Q: What is the target, and where is its site?

A: It is bacterial ketosteroid isomerase, an enzyme that shifts a double bond in steroids. The site spans strands, neighboring loops and a helix. All structures and binding effects here are predicted by computation, not measured.

Q: The target sequence is MDTKIRLLEALYDRFNARDIDGVLASLTDDVAWANGMEGGHVHGPEAIRAYWTHQWSVIDPRVEPVGFHRRDGETVRVDVRQIVHDLKGTLLADAVVGHVFQFRGGKVARFDIEEA
The starting minibinder is MSEEELEKKAEELYEKFREKLRRFIEIAIAGKEELAKEADELAKELSEMDKENERLRKELKKFGNTDLISFGDIMNAAGAMLGLPLKEVLKRQ

Computed backbone of the complex, before any changes:
């Protein structure tokens, strides 16, 4: 079984459980995490913690991987169904996007978003 | 205007906002050229609702009521998750 794919499956489970510490443990100290709206990246685990904490205060996202594709030895693309509700439970979006993870030393060093 | 009246306006605005936002997101994901004008109209409507949301948030704050969520924050968070250019919608204001 591919260790990178197992790590990513666990990462999504922990995100859905709001287990921030569990997700951050799989990231490098210098991780670059895409902010899809701004076209840039949030840098480092503590900035990511603040980013997700704010995100969860205004929407209720759930992320379900539906496909894994290795691009090379250190890069995995995941097709991810993103189901976003507002905090009152109303559906805002249900869509598949591409998540691209670059690994270094067995941890995620970069995350990018692509269109499905 | 009373706090109760402001809260009712805020609820009515929120219901319209999430309907428009959901439709805007749906069009953005589909990427269909024939829907571009509808997307532009929704962007304008969402921008106006964001302005009204901020007005209502300021008015409710005068009563010590800070429960009303920022529409801009919702759009930023959703856009960030989905990789959508919602920030450009806000700049058109």
């Amino acid at each position: 079984m591919d260790t990178k794919i197992r790590l990513l499956e666990a990462l999504y489970d922990r995100f859905n459980a709001r287990d921030i510490d569990g997700v951050l443990a799989s990231l490098t100290d210098d991780v670059a995490w895409a902010n899809g709206m701004e076209g840039g990246h949030v840098h480092g685990p503590e900035a990511i913690r603040a980013y997700w904490t704010h995100q969860w205060s205004v929407i209720d996202p759930r992320v379900e991987p539906v496909g894994f594709h290795r691009r090379d030895g250190e890069t995995v693309r995941v097709d991810v169904r993103q189901i976003v509700h507002d905090l009152k439970g109303t559906l805002l979006a249900d869509a598949v996007v591409g998540h691209v993870f670059q690994f270094r030393g067995g941890k995620v060093a970069r995350f990018d978003i692509e269109e499905a | 205007m009373s706090e109760e009246e402001l809260e009712k306006k805020a609820e009515e605005l929120y219901e319209k906002f999430r309907e428009k936002l959901r439709r805007f997101i749906e069009i953005a994901i589909a990427g269909k050229e024939e829907l571009a004008k509808e997307a532009d109209e929704l962007a304008k409507e969402l921008s106006e609702m964001d302005k009204e949301n901020e007005r209502l948030r300021k008015e409710l704050k005068k009563f010590g009521n800070t429960d009303l969520i920022s529409f801009g924050d919702i759009m930023n968070a959703a856009g960030a998750m989905l990789g959508l250019p919602l920030k450009e919608v806000l700049k058109r204001q």
What does the binder edit L21E/M81K/K87M do?

A: It comes out far behind the start in the prediction, with no reliable pose. Binder L21 originally rests on target L92, M81 on target F15, Q55 and P61, and K87 on target M37. Putting charges into largely nonpolar contacts is a plausible cause.

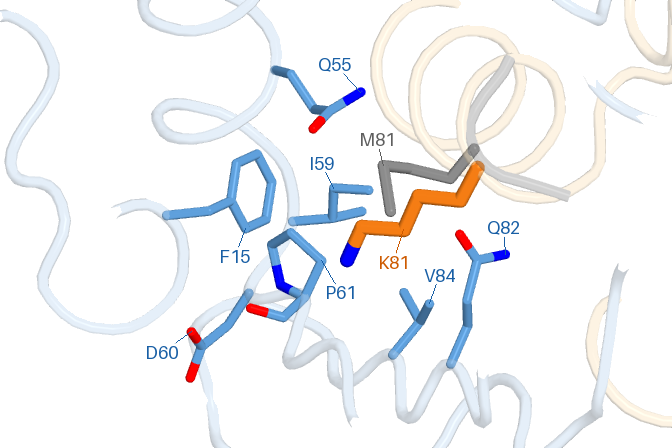
M81K on the earlier pose near target F15, Q55 and P61, with the old side chain gray, the new orange and target residues blue. Only one of the repeated predictions is pictured each time, with dashes for its possible hydrogen bonds; only those that persist from model to model count as bonds in the text.

Q: What about I25Q/A77E/A80M?

A: This design underperforms badly in silico. Binder E77 hydrogen-bonds to target H54 and Q55, but Q25 loosens the contact with target A93. M80 reaches target N35 and M37 while losing alanine's backbone hydrogen bond to target G36, perhaps through crowding.

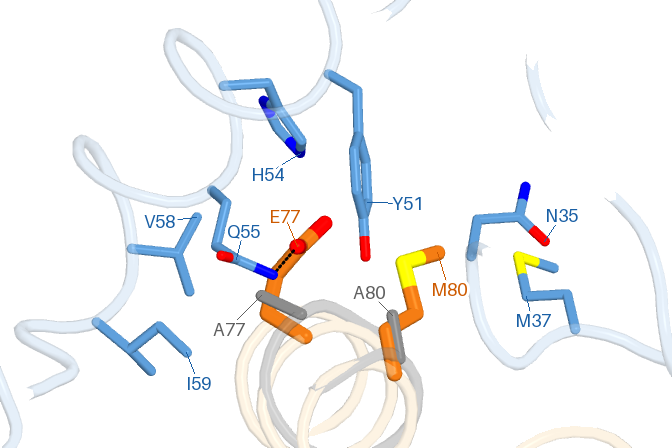
A80M and A77E beside target M37, Y51, H54 and Q55.

Q: And A80L/G83L/L84V?

A: It is computed to be strongly unfavorable. Binder L83 reaches target V97 and I113, while position 84 contributes little either way. L80 also loses the backbone bond to target G36, suggesting limited room there.

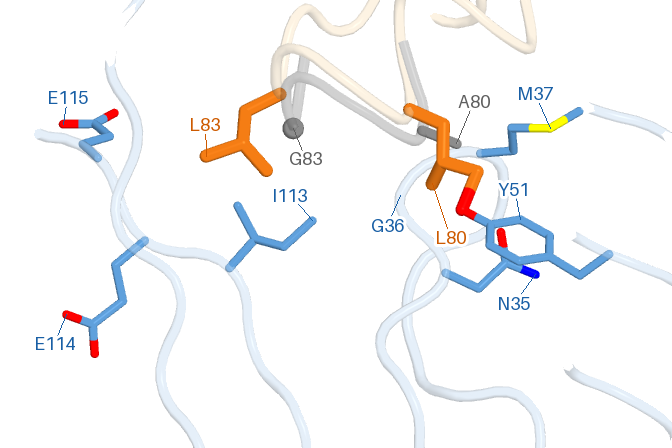
A80L and G83L beside target G36, Y51 and I113.

Q: How does Y14L/R22M/I29V fare?

A: It comes out behind in the prediction. Binder M22 adds target L91 to its contacts and V29 still meets target A95. L14 gives up tyrosine's packing and hydrogen bond with target D86, the likelier cost.

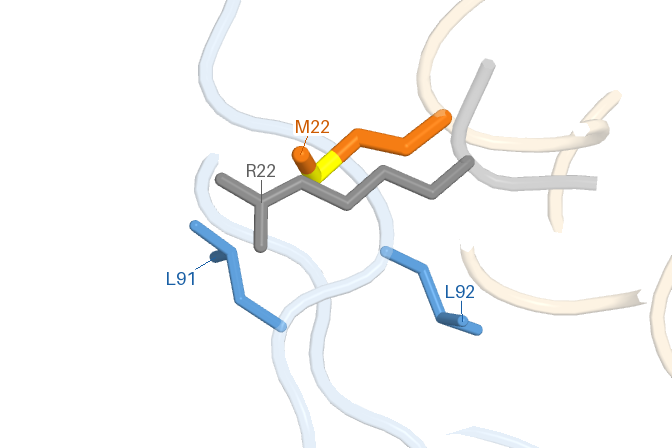
R22M beside target L91 and L92.

Q: And Y14L/R22L/I25W?

A: It underperforms by a wide margin in silico. Binder L14 again loses target D86, and L22 shifts from target L92 to L91. W25 still meets target A93, but its bulk may displace the binder, whose L21 leaves target L92.

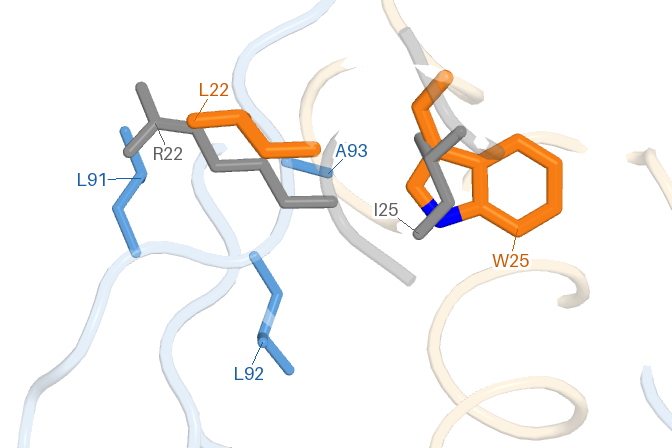
R22L and I25W beside target L91, L92 and A93.

Q: What comes of Y14K/I25F/G79S?

A: The prediction puts it far behind. Despite its positive charge, binder K14 loses target D86. F25 only grazes target A93, S79 finds no lasting partner, and A80 loses target G36 and Y51.

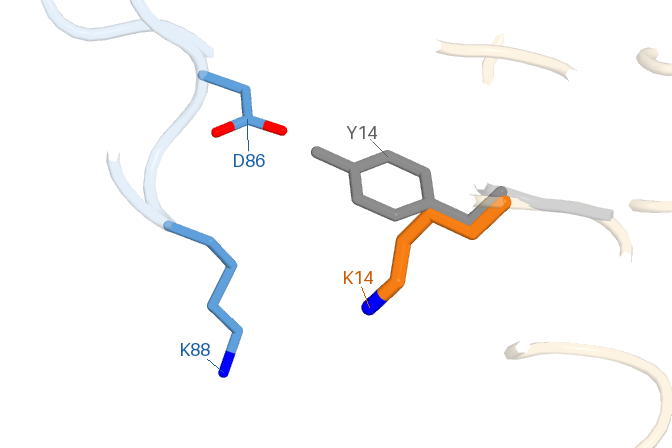
Y14K beside target D86 and K88.

Q: What about I29L/I69Q/L82F?

A: It comes out ahead in the prediction and becomes the incumbent. Binder L82 rested on target A93, whereas F82 spreads across target Q82, V84, A93, A95 and V97, a mostly nonpolar strand surface that should suit a ring. Binder L29 moves from target A95 to V97, and Q69 replaces packing on target V58 with a hydrogen bond to its backbone. The edits share the credit.

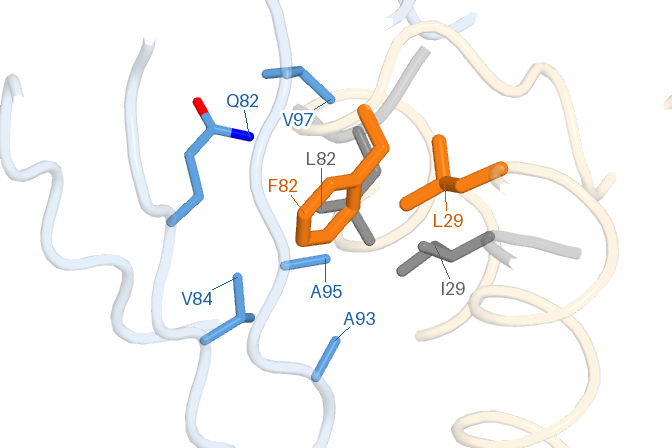
L82F and I29L beside target V84, A93, A95 and V97.

Q: And A78V/F82Y/L86M on that incumbent?

A: This is computed to be favorable, and all three edits carry forward. Binder V78 reaches target L92, which alanine does not. Y82 keeps the ring's contacts and adds a hydrogen bond to the backbone of target Q82. M86 merely brushes target M37.

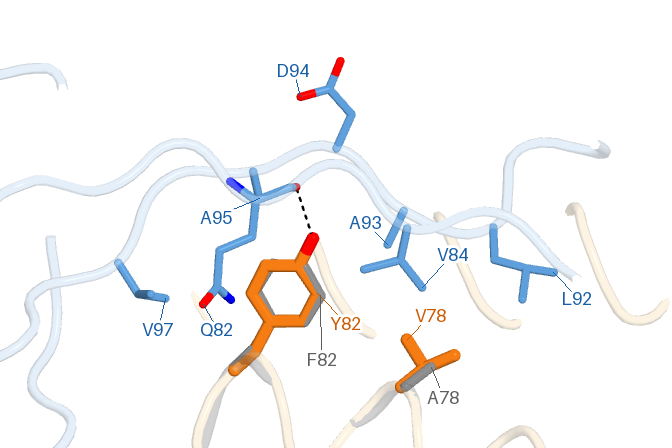
F82Y and A78V beside target Q82, V84 and L92.

Q: How does Y14F/R18V/A80T fare?

A: It comes out level in the prediction, so the incumbent stays. Binder F14 trades the hydrogen bond to target D86 for packing on target T90. V18 keeps only T90 of arginine's partners, while T80 adds target Y51 and a hydrogen bond to target Q55. Gains and losses may cancel.

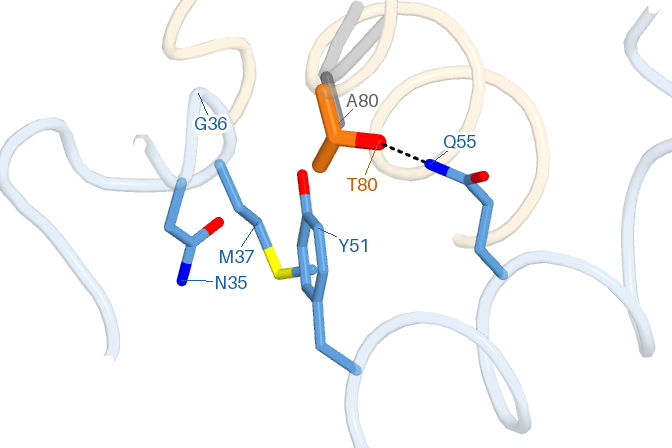
A80T beside target M37, Y51 and Q55.

Q: What about V78T/A80V/M81A?

A: It underperforms in silico. Binder V80 gains target Y51, but polar T78 only skims target L92. A81 keeps the backbone bond to target Q82 yet loses methionine's packing on target Q55, P61 and V84, probably leaving a gap.

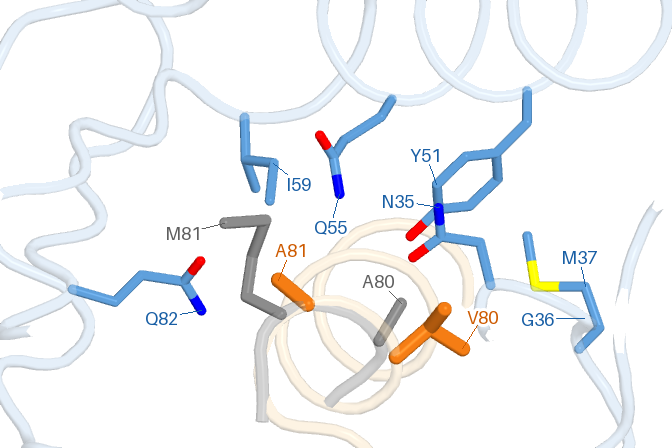
M81A and A80V beside target Y51, Q55 and Q82.

Q: And Q69N/V78A/G83H?

A: The design is computed to be unfavorable. Binder H83 gains target I113, but N69 loses the bond to target V58 and A78 loses target L92. Both shorter side chains seem to lack the reach.

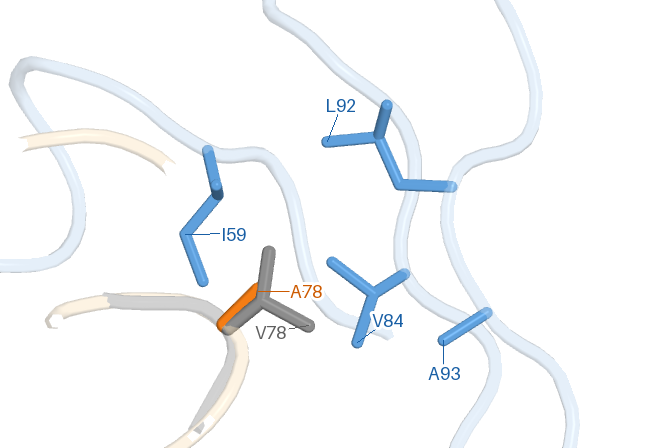
V78A beside target I59, V84 and L92.

Q: What does D73W/N76M/L84N do?

A: It comes out behind in the prediction. Binder W73 swaps target V58 for H54, M76 settles on target M37, and position 84 stays peripheral. Binder Q69, A80 and P85 lose contacts, but the cause is unclear.

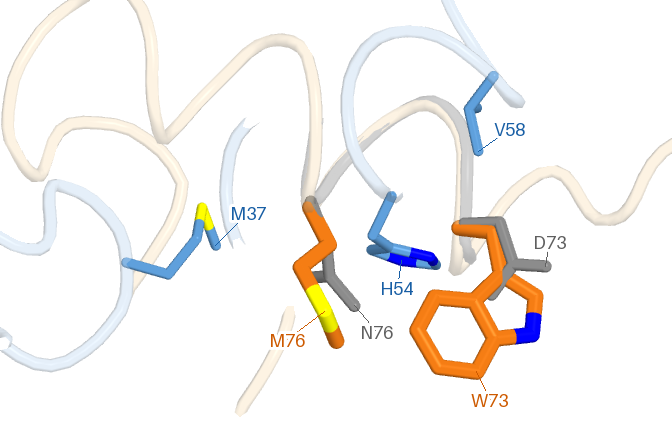
D73W and N76M beside target M37, H54 and V58.

Q: And Y14E/M81V/Y82W?

A: It underperforms heavily in silico. Binder E14 exchanges the bond to target D86 for a salt bridge with target K88, and V81 loses target Q55 and P61. W82 moves its backbone partner from target Q82 to A95, and its bulk may explain why binder L29 leaves target V97.

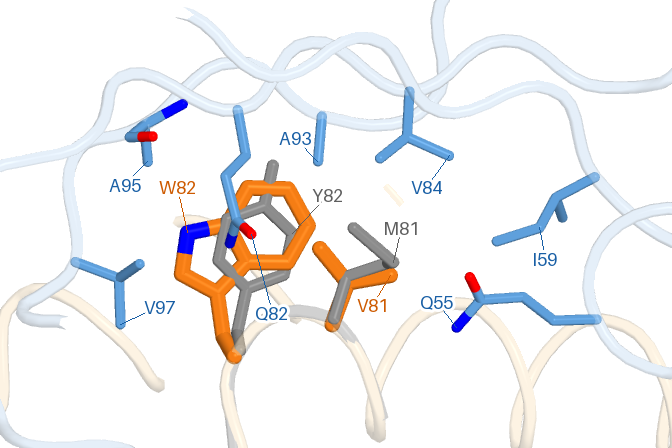
Y82W and M81V beside target Q55, Q82, A95 and V97.

Q: What about Y14Q/V78L/Y82F?

A: This one is computed to be unfavorable. Binder Q14 loses its hydrogen bond to target D86, and F82 its bond to target Q82. L78 adds target V84, but binder M81 loses that same residue, hinting at competition for space.

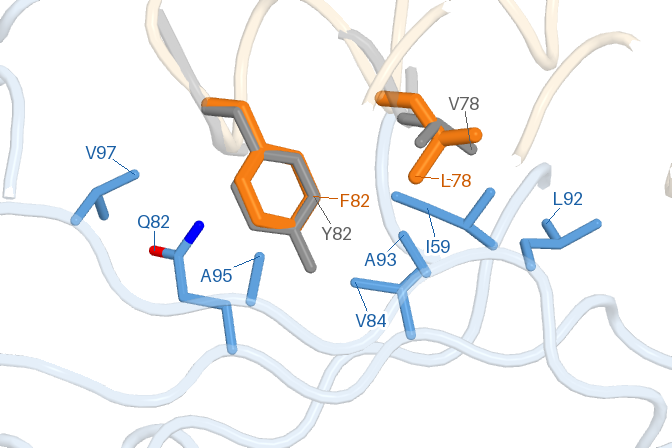
Y82F and V78L beside target Q82, V84 and L92.

Q: How does Y14E/V78Q/L84Y fare?

A: In the prediction it falls far behind. Binder E14 again turns from target D86 to K88, and Y84 stays marginal. Q78 hydrogen-bonds to the backbone of target L92, but placing an amide against target V84 and L92 may cost more than that repays.

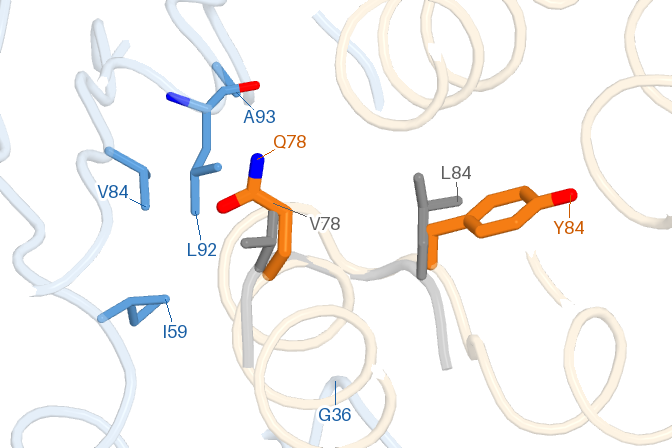
V78Q and L84Y beside target G36, V84 and L92.

Q: And L29V/A80V/Y82F?

A: It is computed to be about neutral, and the incumbent stays. Binder V29 keeps target V97, V80 adds target Y51, and F82 keeps its packing without the bond to target Q82. The hydroxyl therefore seems dispensable, at least in this combination.

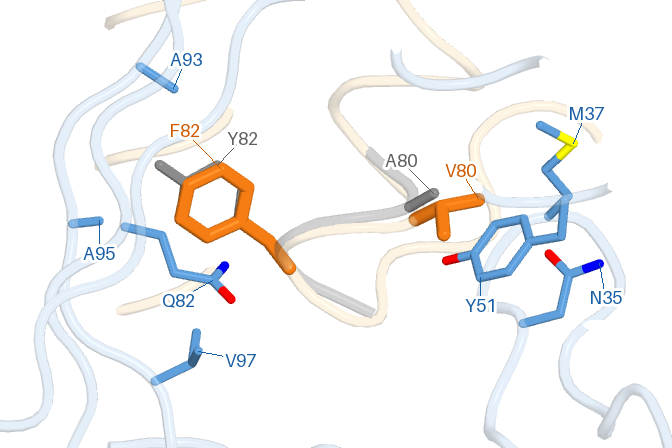
Y82F and A80V beside target Y51, Q82 and V97.

Q: What comes of M81V/Y82W/P85N?

A: It underperforms in silico. Binder V81 loses target Q55, P61 and the backbone bond to Q82, and N85 gives up proline's contact with target E38. W82 bonds to the backbone of target A95, while binder L29 again leaves target V97.

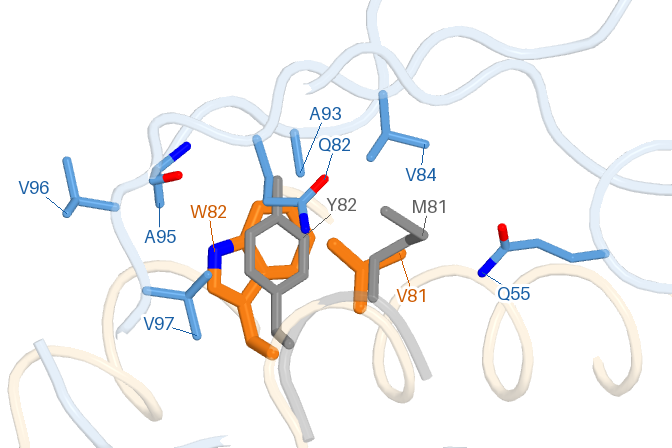
Y82W and M81V beside target Q82, V84, A95 and V97.

Q: What about Y14F/R18A/N76I?

A: It outperforms the incumbent in silico and replaces it. Binder F14 trades a hydrogen bond for packing on target D86 and T90, and I76 presses on target M37, which asparagine only brushed. A18 largely withdraws from target T90, L91 and L92, possibly making room: binder L21 now meets L92, and R22 hydrogen-bonds to the backbone of L91.

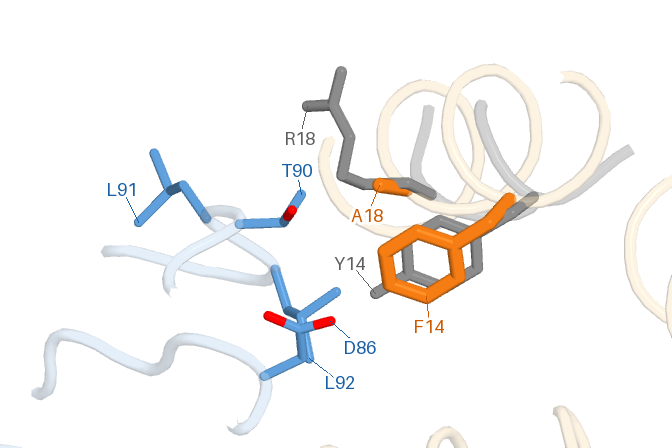
R18A and Y14F beside target D86, T90, L91 and L92.

Q: Which design is best overall?

A: That last one, which comes out far ahead of the start in the prediction and has a confidently modelled interface. It carries Y14F/R18A/I29L/I69Q/N76I/A78V/L82Y/L86M.

Its sequence is MSEEELEKKAEELFEKFAEKLRRFIEIALAGKEELAKEADELAKELSEMDKENERLRKELKKFGNTDLQSFGDIMIAVGAMYGLPMKEVLKRQ

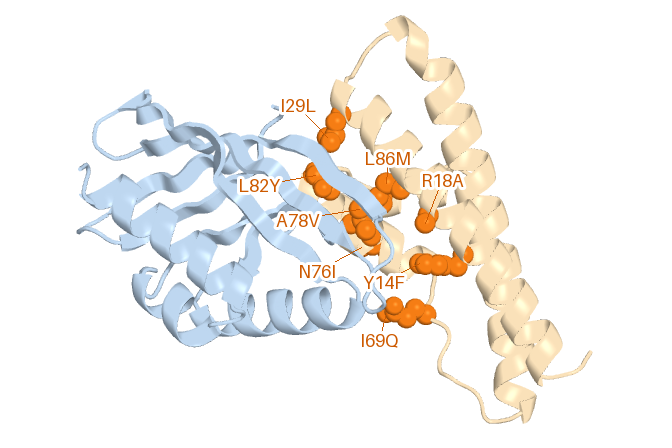
The final complex, with the target pale blue, the binder pale orange and side chains changed from the start as orange spheres.

Q: What does this target want from a binder?

A: The predictions favor a mostly nonpolar face, though grouped edits make each preference an inference. At its center, binder position 82 suits tyrosine or phenylalanine across target V84, A93, A95 and V97. Position 81 suits methionine, long enough to reach target Q55 and P61. Position 78 suits valine against target L92, and position 80 a small residue beside target G36 and M37.

Around that center, the predictions favor an aromatic ring at binder 14 near target D86, and aliphatic side chains at 21, 25, 29 and 76 against target L92, A93, V97 and M37, respectively. Binder 18 can be small. Polar contacts lie at the edges, where binder R22 and Q69 bond to target backbone and K87 pairs with target E38.

They disfavor nonaromatic residues at binder 14, shorter or charged ones at 81, polar ones at 78, leucine or methionine at 80, aromatics at 25 and tryptophan at 82. A new hydrogen bond or salt bridge does not by itself improve predicted binding, particularly when existing packing is lost.